A tyrosine flanked by two serines, on a loop near several other aromatic side chains, is the most distinctive residue of the site considered here. The target is a cyclophilin-like fold protein from Fusobacterium, possibly one domain of it, and the binder is a nanobody. Every structure and binding effect below is a prediction, as none of these binders has been made or assayed.

Target sequence: MKKFSIYFYTFFIILFFKNYESYSNLNDDNLKKEVIKTINMQIGNKNFTIKLFDNNAAQNLITQLPLTLDMKELNGNEKYSYLPKKLPADSQNISEIKAGDLMLFGSDCLVLFYKNFHTSYSYTKIGYIENIDELTAALGNRNIKVKLNILY

Starting nanobody: QVQLQESGGGLVQAGGSLRLSCAASGNISSINNMGWYRQAPGKERELVAGIDRGGGTNYADSVKGRFTISRDNAKNTVYLQMNSLKPEDTAVYYCAVNDSEEGKYPGIFNYWGQGTQVTVSS

Predicted starting complex, target first:
Amino acid sequence: MKKFSIYFYTFFIILFFKNYESYSNLNDDNLKKEVIKTINMQIGNKNFTIKLFDNNAAQNLITQLPLTLDMKELNGNEKYSYLPKKLPADSQNISEIKAGDLMLFGSDCLVLFYKNFHTSYSYTKIGYIENIDELTAALGNRNIKVKLNILY
Amino acid sequence: QVQLQESGGGLVQAGGSLRLSCAASGNISSINNMGWYRQAPGKERELVAGIDRGGGTNYADSVKGRFTISRDNAKNTVYLQMNSLKPEDTAVYYCAVNDSEEGKYPGIFNYWGQGTQVTVSS
Repeated sequence: MKKFSIYFYTFFIILFFKNYESYSNLNDDNLKKEVIKTINMQIGNKNFTIKLFDNNAAQNLITQLPLTLDMKELNGNEKYSYLPKKLPADSQNISEIKAGDLMLFGSDCLVLFYKNFHTSYSYTKIGYIENIDELTAALGNRNIKVKLNILY
Repeated sequence: QVQLQESGGGLVQAGGSLRLSCAASGNISSINNMGWYRQAPGKERELVAGIDRGGGTNYADSVKGRFTISRDNAKNTVYLQMNSLKPEDTAVYYCAVNDSEEGKYPGIFNYWGQGTQVTVSS
């Protein structure tokens, strides 16, 4: 019966997706293979690919999308915003921030970095954006509205 | 409810050095980030240097290699050692600190000093 309880929750998730016309190809292995690896950040008319890490925080963020965030400028280094719902944090010592890094501070503060620098604070890694020159130009040096969504 | 007292500003010739100090006092729950900003006449206020609680630092590109930020957590005091000063460094320098609860993003500066004038003559 302990095993039944675990299978019951997994079975509902799988059964919900196995209502066959939309989800017939999904099982636990296919679901892992079909984990969303990227999401989109829209800034004005520009779109940027966020490559996600394979962790609980990044995957839980997807469940909150789409999001519109009023990101606040900080120090010419980063933009930050508090999420409407907490994420499962797994904070680690990062030491070196890279421009394009997307991280979680605590359980609800999403941080997008656009400069390289040293930090002693811990973050949960979420993802990163590689197109740094276009990203930095689009972000500018003030508060900015961004949209996070899934592009299919 | 947090007071910041800056000291160490003044007049110095180009190539010279100054050391700024800023002590935080009052109803302090936790000091996370401390930093220095500057504002030259007709310019926007800009970050000069920041230091987090664990000693992580960041600098404006214009001061890298010339300025050094440090802090004494026991005294709630932040320092800015300014070497090889240039006329372009002339500004009012403001101390800033973050005093936030655990779990709040520590990068936000929510308390500011009144500023100290630094003038670098050629």

Numbering is sequential along each chain and follows no antibody scheme. Each variant carries mutations in the binder and is compared with the parent sequence, the best design up to that point. The starting nanobody cannot be placed reliably on the target, so its contacts are unknown.

## Variant 1

The mutations are N to D at position 32, in CDR1, and P to W at position 106, in CDR3. Together they are predicted to diminish binding. They add a negative charge and trade a rigid proline for a large ring, but without a dependable structure neither can be blamed.

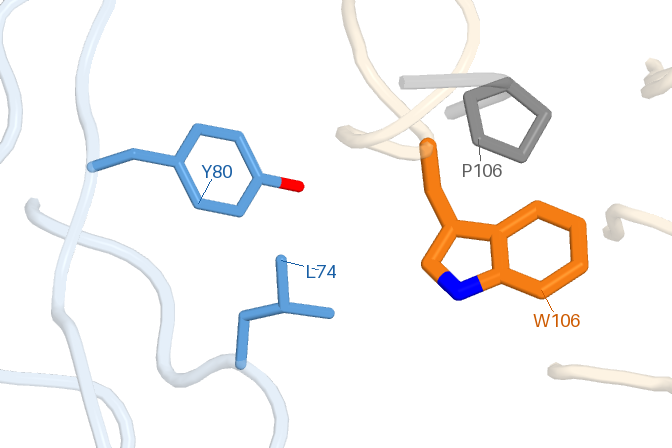
P to W at position 106 near target L74 and Y80, with the parent overlaid on the variant's pose; in all close-ups the old side chain is gray, the new one orange and target residues blue. The close-ups each come from a single predicted structure, whose polar contacts are dashed; a bond that most other predictions lack is treated as absent in the text.

## Variant 2

CDR2 receives D to I at position 52 and G to Y at position 54, while CDR3 receives I to V at position 108 and F to T at position 109. Predicted affinity is lower. CDR2 becomes more hydrophobic and CDR3 loses bulk, yet the binder's placement stays uncertain.

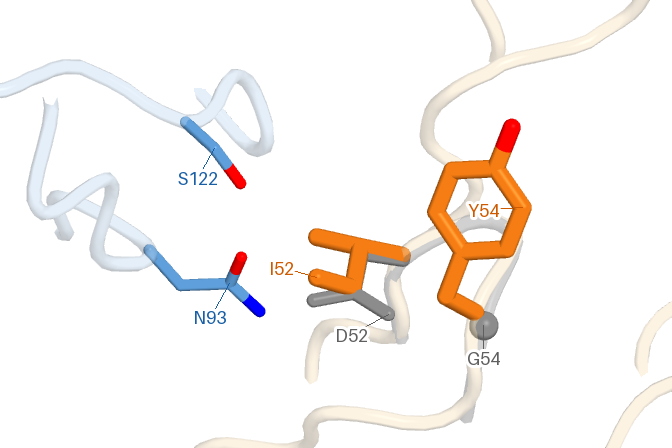
D to I at position 52 and G to Y at position 54, overlaid near target N93 and S122.

## Variant 3

Both mutations fall in CDR3: G to L at position 103 and Y to I at position 105. The pair is expected to reduce affinity. Two aliphatic side chains replace a flexible glycine and an aromatic ring, and no reliable contacts emerge to explain the result.

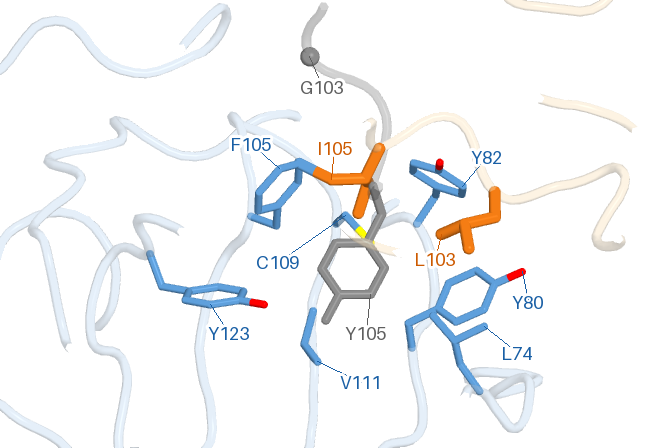
Y to I at position 105 and G to L at position 103, with target L74, Y80, Y82 and F105.

## Variant 4

This variant combines N to K at position 32 in CDR1 with three CDR3 mutations: Y to K at position 105, G to K at position 107 and I to T at position 108. Predicted affinity decreases. The loops gain considerable positive charge without settling on the target.

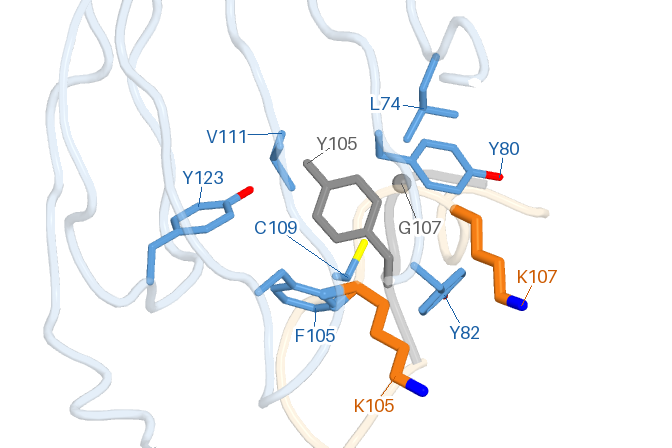
Y to K at position 105 and G to K at position 107, with target L74, Y80, F105 and Y123.

## Variant 5

Two side chains are removed, by D to G at position 52 in CDR2 and Y to G at position 105 in CDR3. This is predicted to be harmful. Glycine offers little surface and may loosen both loops, though the structure is too uncertain to confirm that.

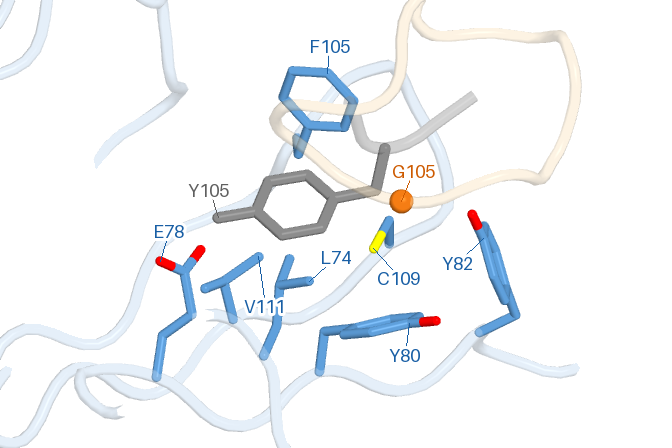
Y to G at position 105, with target L74, E78, Y80 and F105.

## Variant 6

N to G at position 33 in CDR1 is paired with G to V at position 107 in CDR3. The variant has lower predicted affinity. One loop should become freer and the other more restricted, but their effects cannot be separated.

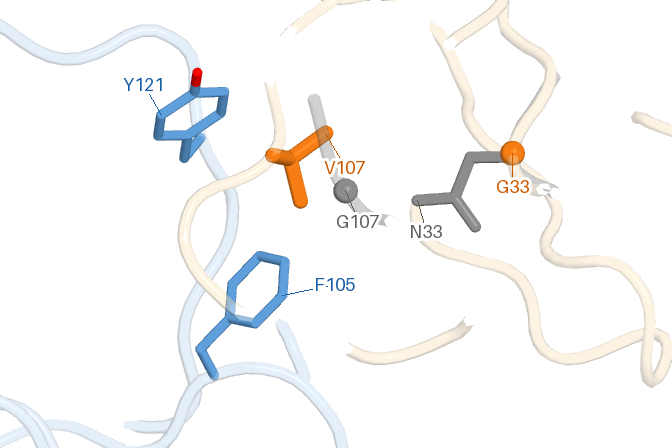
G to V at position 107 and N to G at position 33, overlaid near target F105 and Y121.

## Variant 7

The sole mutation is Y to R at position 105 in CDR3. It is predicted to diminish binding. In this background a flexible cation appears to serve less well than the aromatic ring, although neither complex is defined well enough to show why.

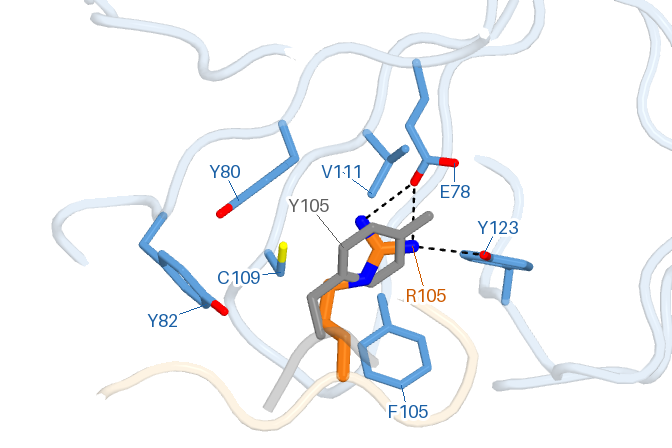
Y to R at position 105, with target E78, Y80, F105 and Y123.

## Variant 8

Here D to T at position 52 accompanies Y to E at position 105. Predicted affinity falls. In effect a negative charge moves from CDR2 to CDR3, and the binding mode remains unresolved.

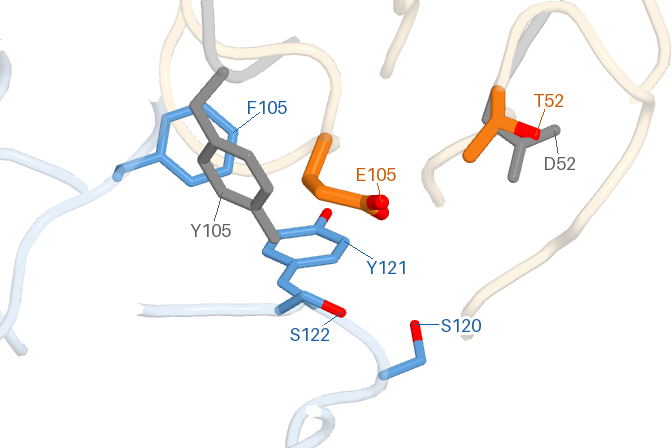
Y to E at position 105 and D to T at position 52, overlaid near target F105, S120, Y121 and S122.

## Variant 9

CDR1 carries N to S at position 33. The mutation is predicted to be harmless, leaving affinity about the same. One small polar residue replaces another, no firm placement results, and the parent sequence is kept.

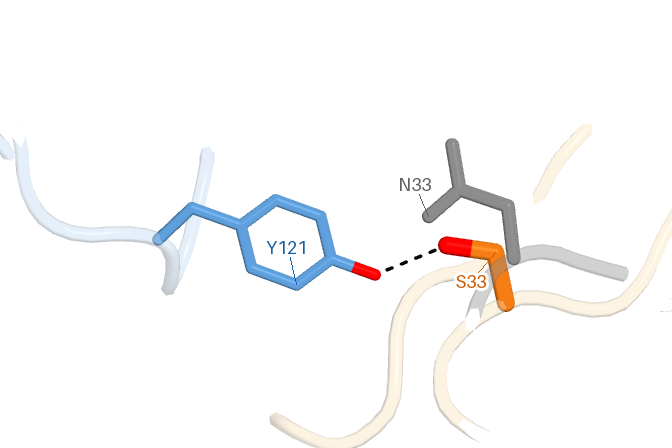
N to S at position 33, with target Y121.

## Variant 10

P to F at position 106 is made alone in CDR3. It is expected to reduce affinity. As in variant 1, an aromatic ring displaces proline, which hints that proline's shape matters, though there are no trustworthy contacts to inspect.

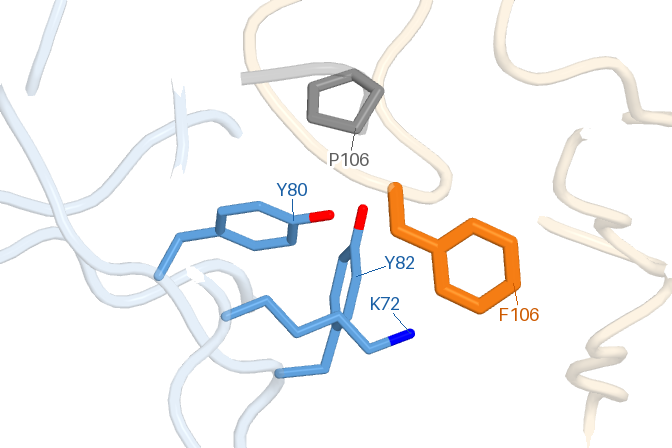
P to F at position 106, overlaid near target K72, Y80 and Y82.

## Variant 11

R to I at position 53 in CDR2 joins three CDR3 mutations: G to Q at position 103, K to V at position 104 and Y to T at position 105. Predicted affinity is lower. Two positive charges and a ring disappear at once, and the unresolved complex gives no way to apportion the loss.

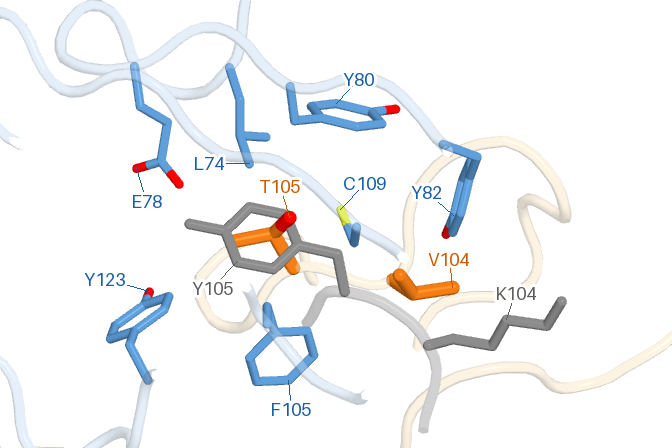
Y to T at position 105 and K to V at position 104, with target L74, E78, Y80 and Y82.

## Variant 12

G to L at position 103 is made alone, at a CDR3 glycine with no established contacts. It is predicted to boost binding, and this variant becomes the parent sequence.

The binder now takes a well-defined position, with its L103 against target Y82. Leucine probably supplies a hydrophobic contact that glycine cannot, and may also steady the loop. Variant 3 carried the same leucine, so its decline likely traces to replacing binder Y105 with isoleucine.

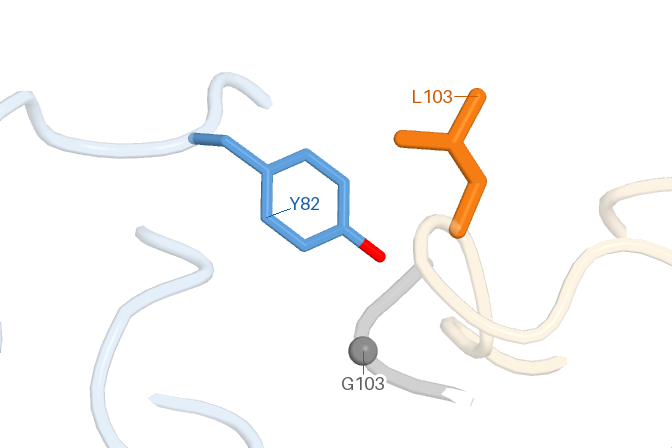
G to L at position 103, overlaid near target Y82.

## Variant 13

The mutation is N to L at position 58 in CDR2, where the asparagine rests against target Y121. Predicted affinity decreases, and the placement becomes unreliable again. Leucine is similar in size but has no amide, so this position may prefer a polar group even beside an aromatic ring.

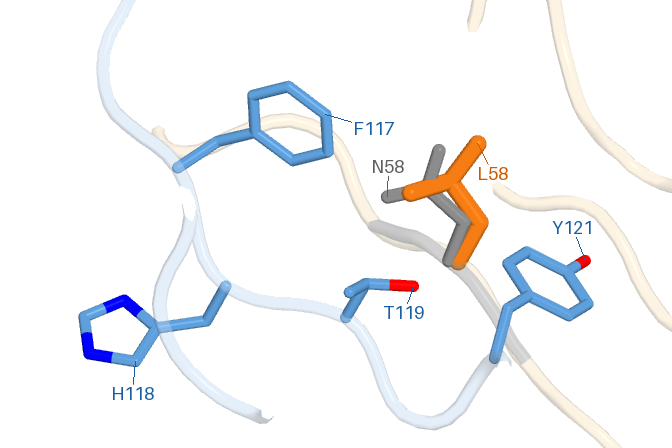
N to L at position 58, with the variant overlaid on the parent's pose near target F117, H118, T119 and Y121.

## Variant 14

Y to R at position 105 is now made in the parent carrying L103. The binder's tyrosine sits among target L74, E78, Y80, F105, C109, V111 and Y123. It hydrogen-bonds to target E78 and Y123, and makes a backbone hydrogen bond with target Y82.

The mutation is predicted to be harmful, and the complex loses its definition. Tyrosine suits this pocket by offering a ring to the hydrophobic lining and a hydroxyl to the polar groups. Arginine on its own apparently does not make up for that fit.

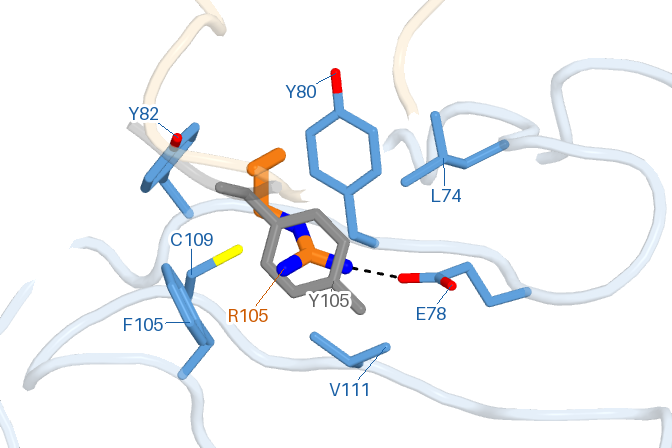
Y to R at position 105, with target L74, E78, Y80, Y82, F105, C109 and V111.

## Variant 15

P to F at position 106 replaces a binder proline that lies against target F105 and Y121. Predicted affinity is lower, and the binder can no longer be placed with confidence. The compact proline probably fits against these rings while fixing the bend of CDR3. That would also account for the losses with phenylalanine in variant 10 and tryptophan in variant 1.

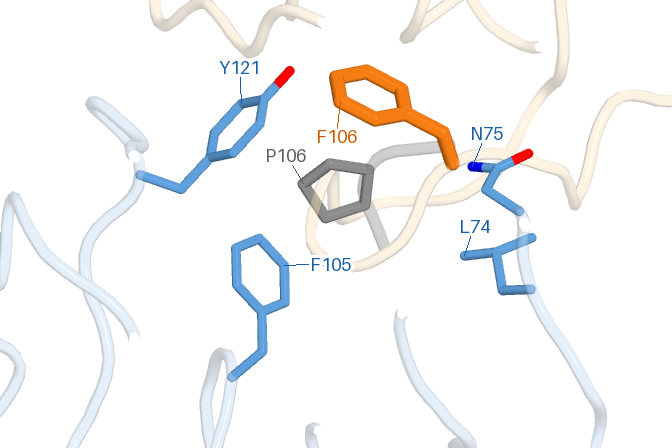
P to F at position 106, with the variant overlaid on the parent's pose near target L74, N75, F105 and Y121.

## Variant 16

CDR2 receives T to W at position 57 and N to Q at position 58, and CDR3 receives Y to R at position 105 and N to D at position 110. In the parent, binder T57 hydrogen-bonds to target S120 through side chain and backbone, and binder N58 touches target Y121. Binder Y105 fills the pocket around target E78, while binder N110 has no persistent contact.

Predicted affinity increases greatly, and all four mutations pass into the parent sequence.

Binder W57 lies along target H118, T119 and S120, keeping the backbone pairing with S120 and adding a backbone hydrogen bond with T119. Binder Q58, still an amide, meets target F117 and T119. Binder R105 forms a salt bridge with target E78 and touches target Y80 and C109. Binder D110 makes no lasting contact.

Unmutated residues also change partners. Binder D52 gains a hydrogen bond to target Y121, binder Y59 pairs its backbone with target H118, and binder D61 reaches target N116. Binder G50 loses its backbone hydrogen bond to target Y121, and binder L103 and K104 lose their packing and backbone bond, respectively, with target Y82.

The interface thus seems to shift toward a longer, strand-like pairing between CDR2 and the target. That may let arginine work here although it lowers predicted affinity alone, but no single mutation can be given the credit.

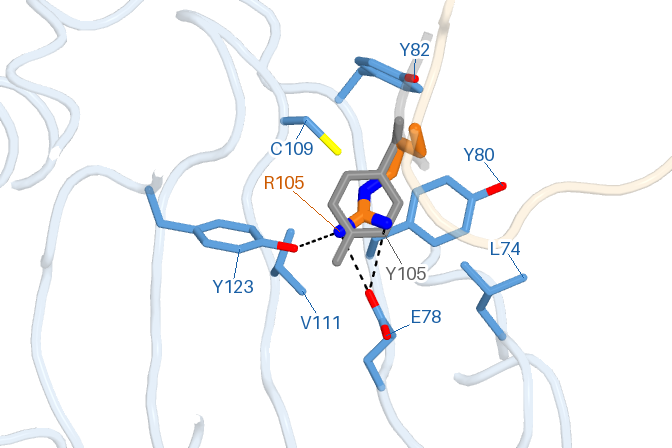
Y to R at position 105, with target L74, E78, Y80, Y82, C109, V111 and Y123.

## Variant 17

The mutations are Y to L at position 59 in CDR2 and K to M at position 104 in CDR3. Binder Y59 pairs with target H118 through the backbone, and binder K104 only grazes target Y82 and F105. The combination is expected to enhance affinity, and both mutations are kept.

Binder L59 preserves the backbone bond, which needs no particular side chain, and binder M104 has no consistent contact. The contacts therefore do not explain the gain.

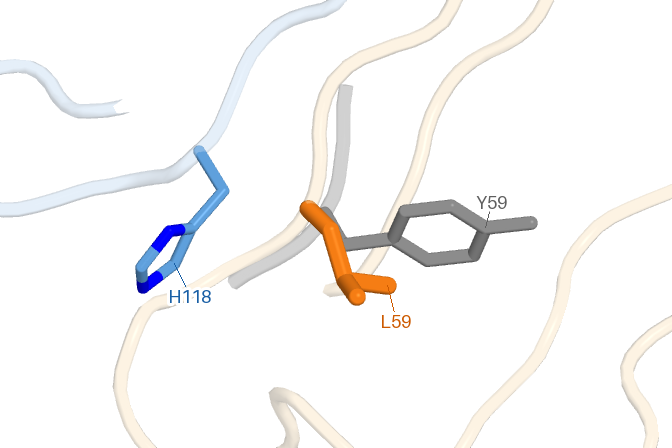
Y to L at position 59, with target H118.

## The resulting design

Variant 17 is the best design overall. Its predicted affinity is far higher than that of the starting nanobody, and its interface is modelled with confidence.

Final sequence: QVQLQESGGGLVQAGGSLRLSCAASGNISSINNMGWYRQAPGKERELVAGIDRGGGWQLADSVKGRFTISRDNAKNTVYLQMNSLKPEDTAVYYCAVNDSEELMRPGIFDYWGQGTQVTVSS

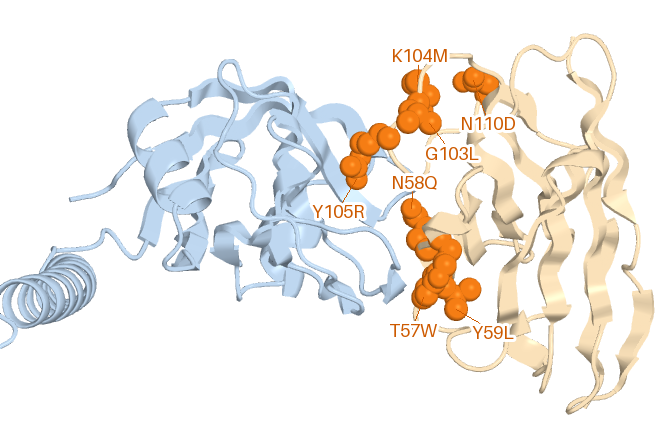
The whole final complex, with the target pale blue, the binder pale orange and side chains that differ from the start as orange spheres.

## What the target wants

The predictions favor a CDR2 that runs along target F117 to Y121, pairing backbones at binder positions 57 and 59. In the best design, a broad tryptophan at position 57 covers this stretch, with a polar glutamine at position 58. Binder D52 and the backbone of binder G56 hydrogen-bond to target Y121.

In CDR3, the predictions favor a residue at position 105 that both packs against target Y80 and offers a polar partner to target E78. Tyrosine does this in the earlier arrangement, whereas arginine is favored only together with the other mutations of variant 16. Compact binder P106 meets target F105 and Y121, binder G107 makes a backbone hydrogen bond with target N75, and hydrophobic binder I108 covers target L74. Leucine at position 103 is predicted to help the starting sequence, although its contact does not last.

The framework also contributes, with binder Y37 and L47 at target N75 and binder D61 and K64 at target H118. Binder D61 lies near the like charge of target E96, a possible liability that no variant probes.

The predictions disfavor aromatic residues at position 106, leucine at position 58 in the earlier arrangement, and replacing binder Y105 without a supporting context. Variants that replace binder D52 or G107 also have lower predicted affinity, though always in the company of other mutations.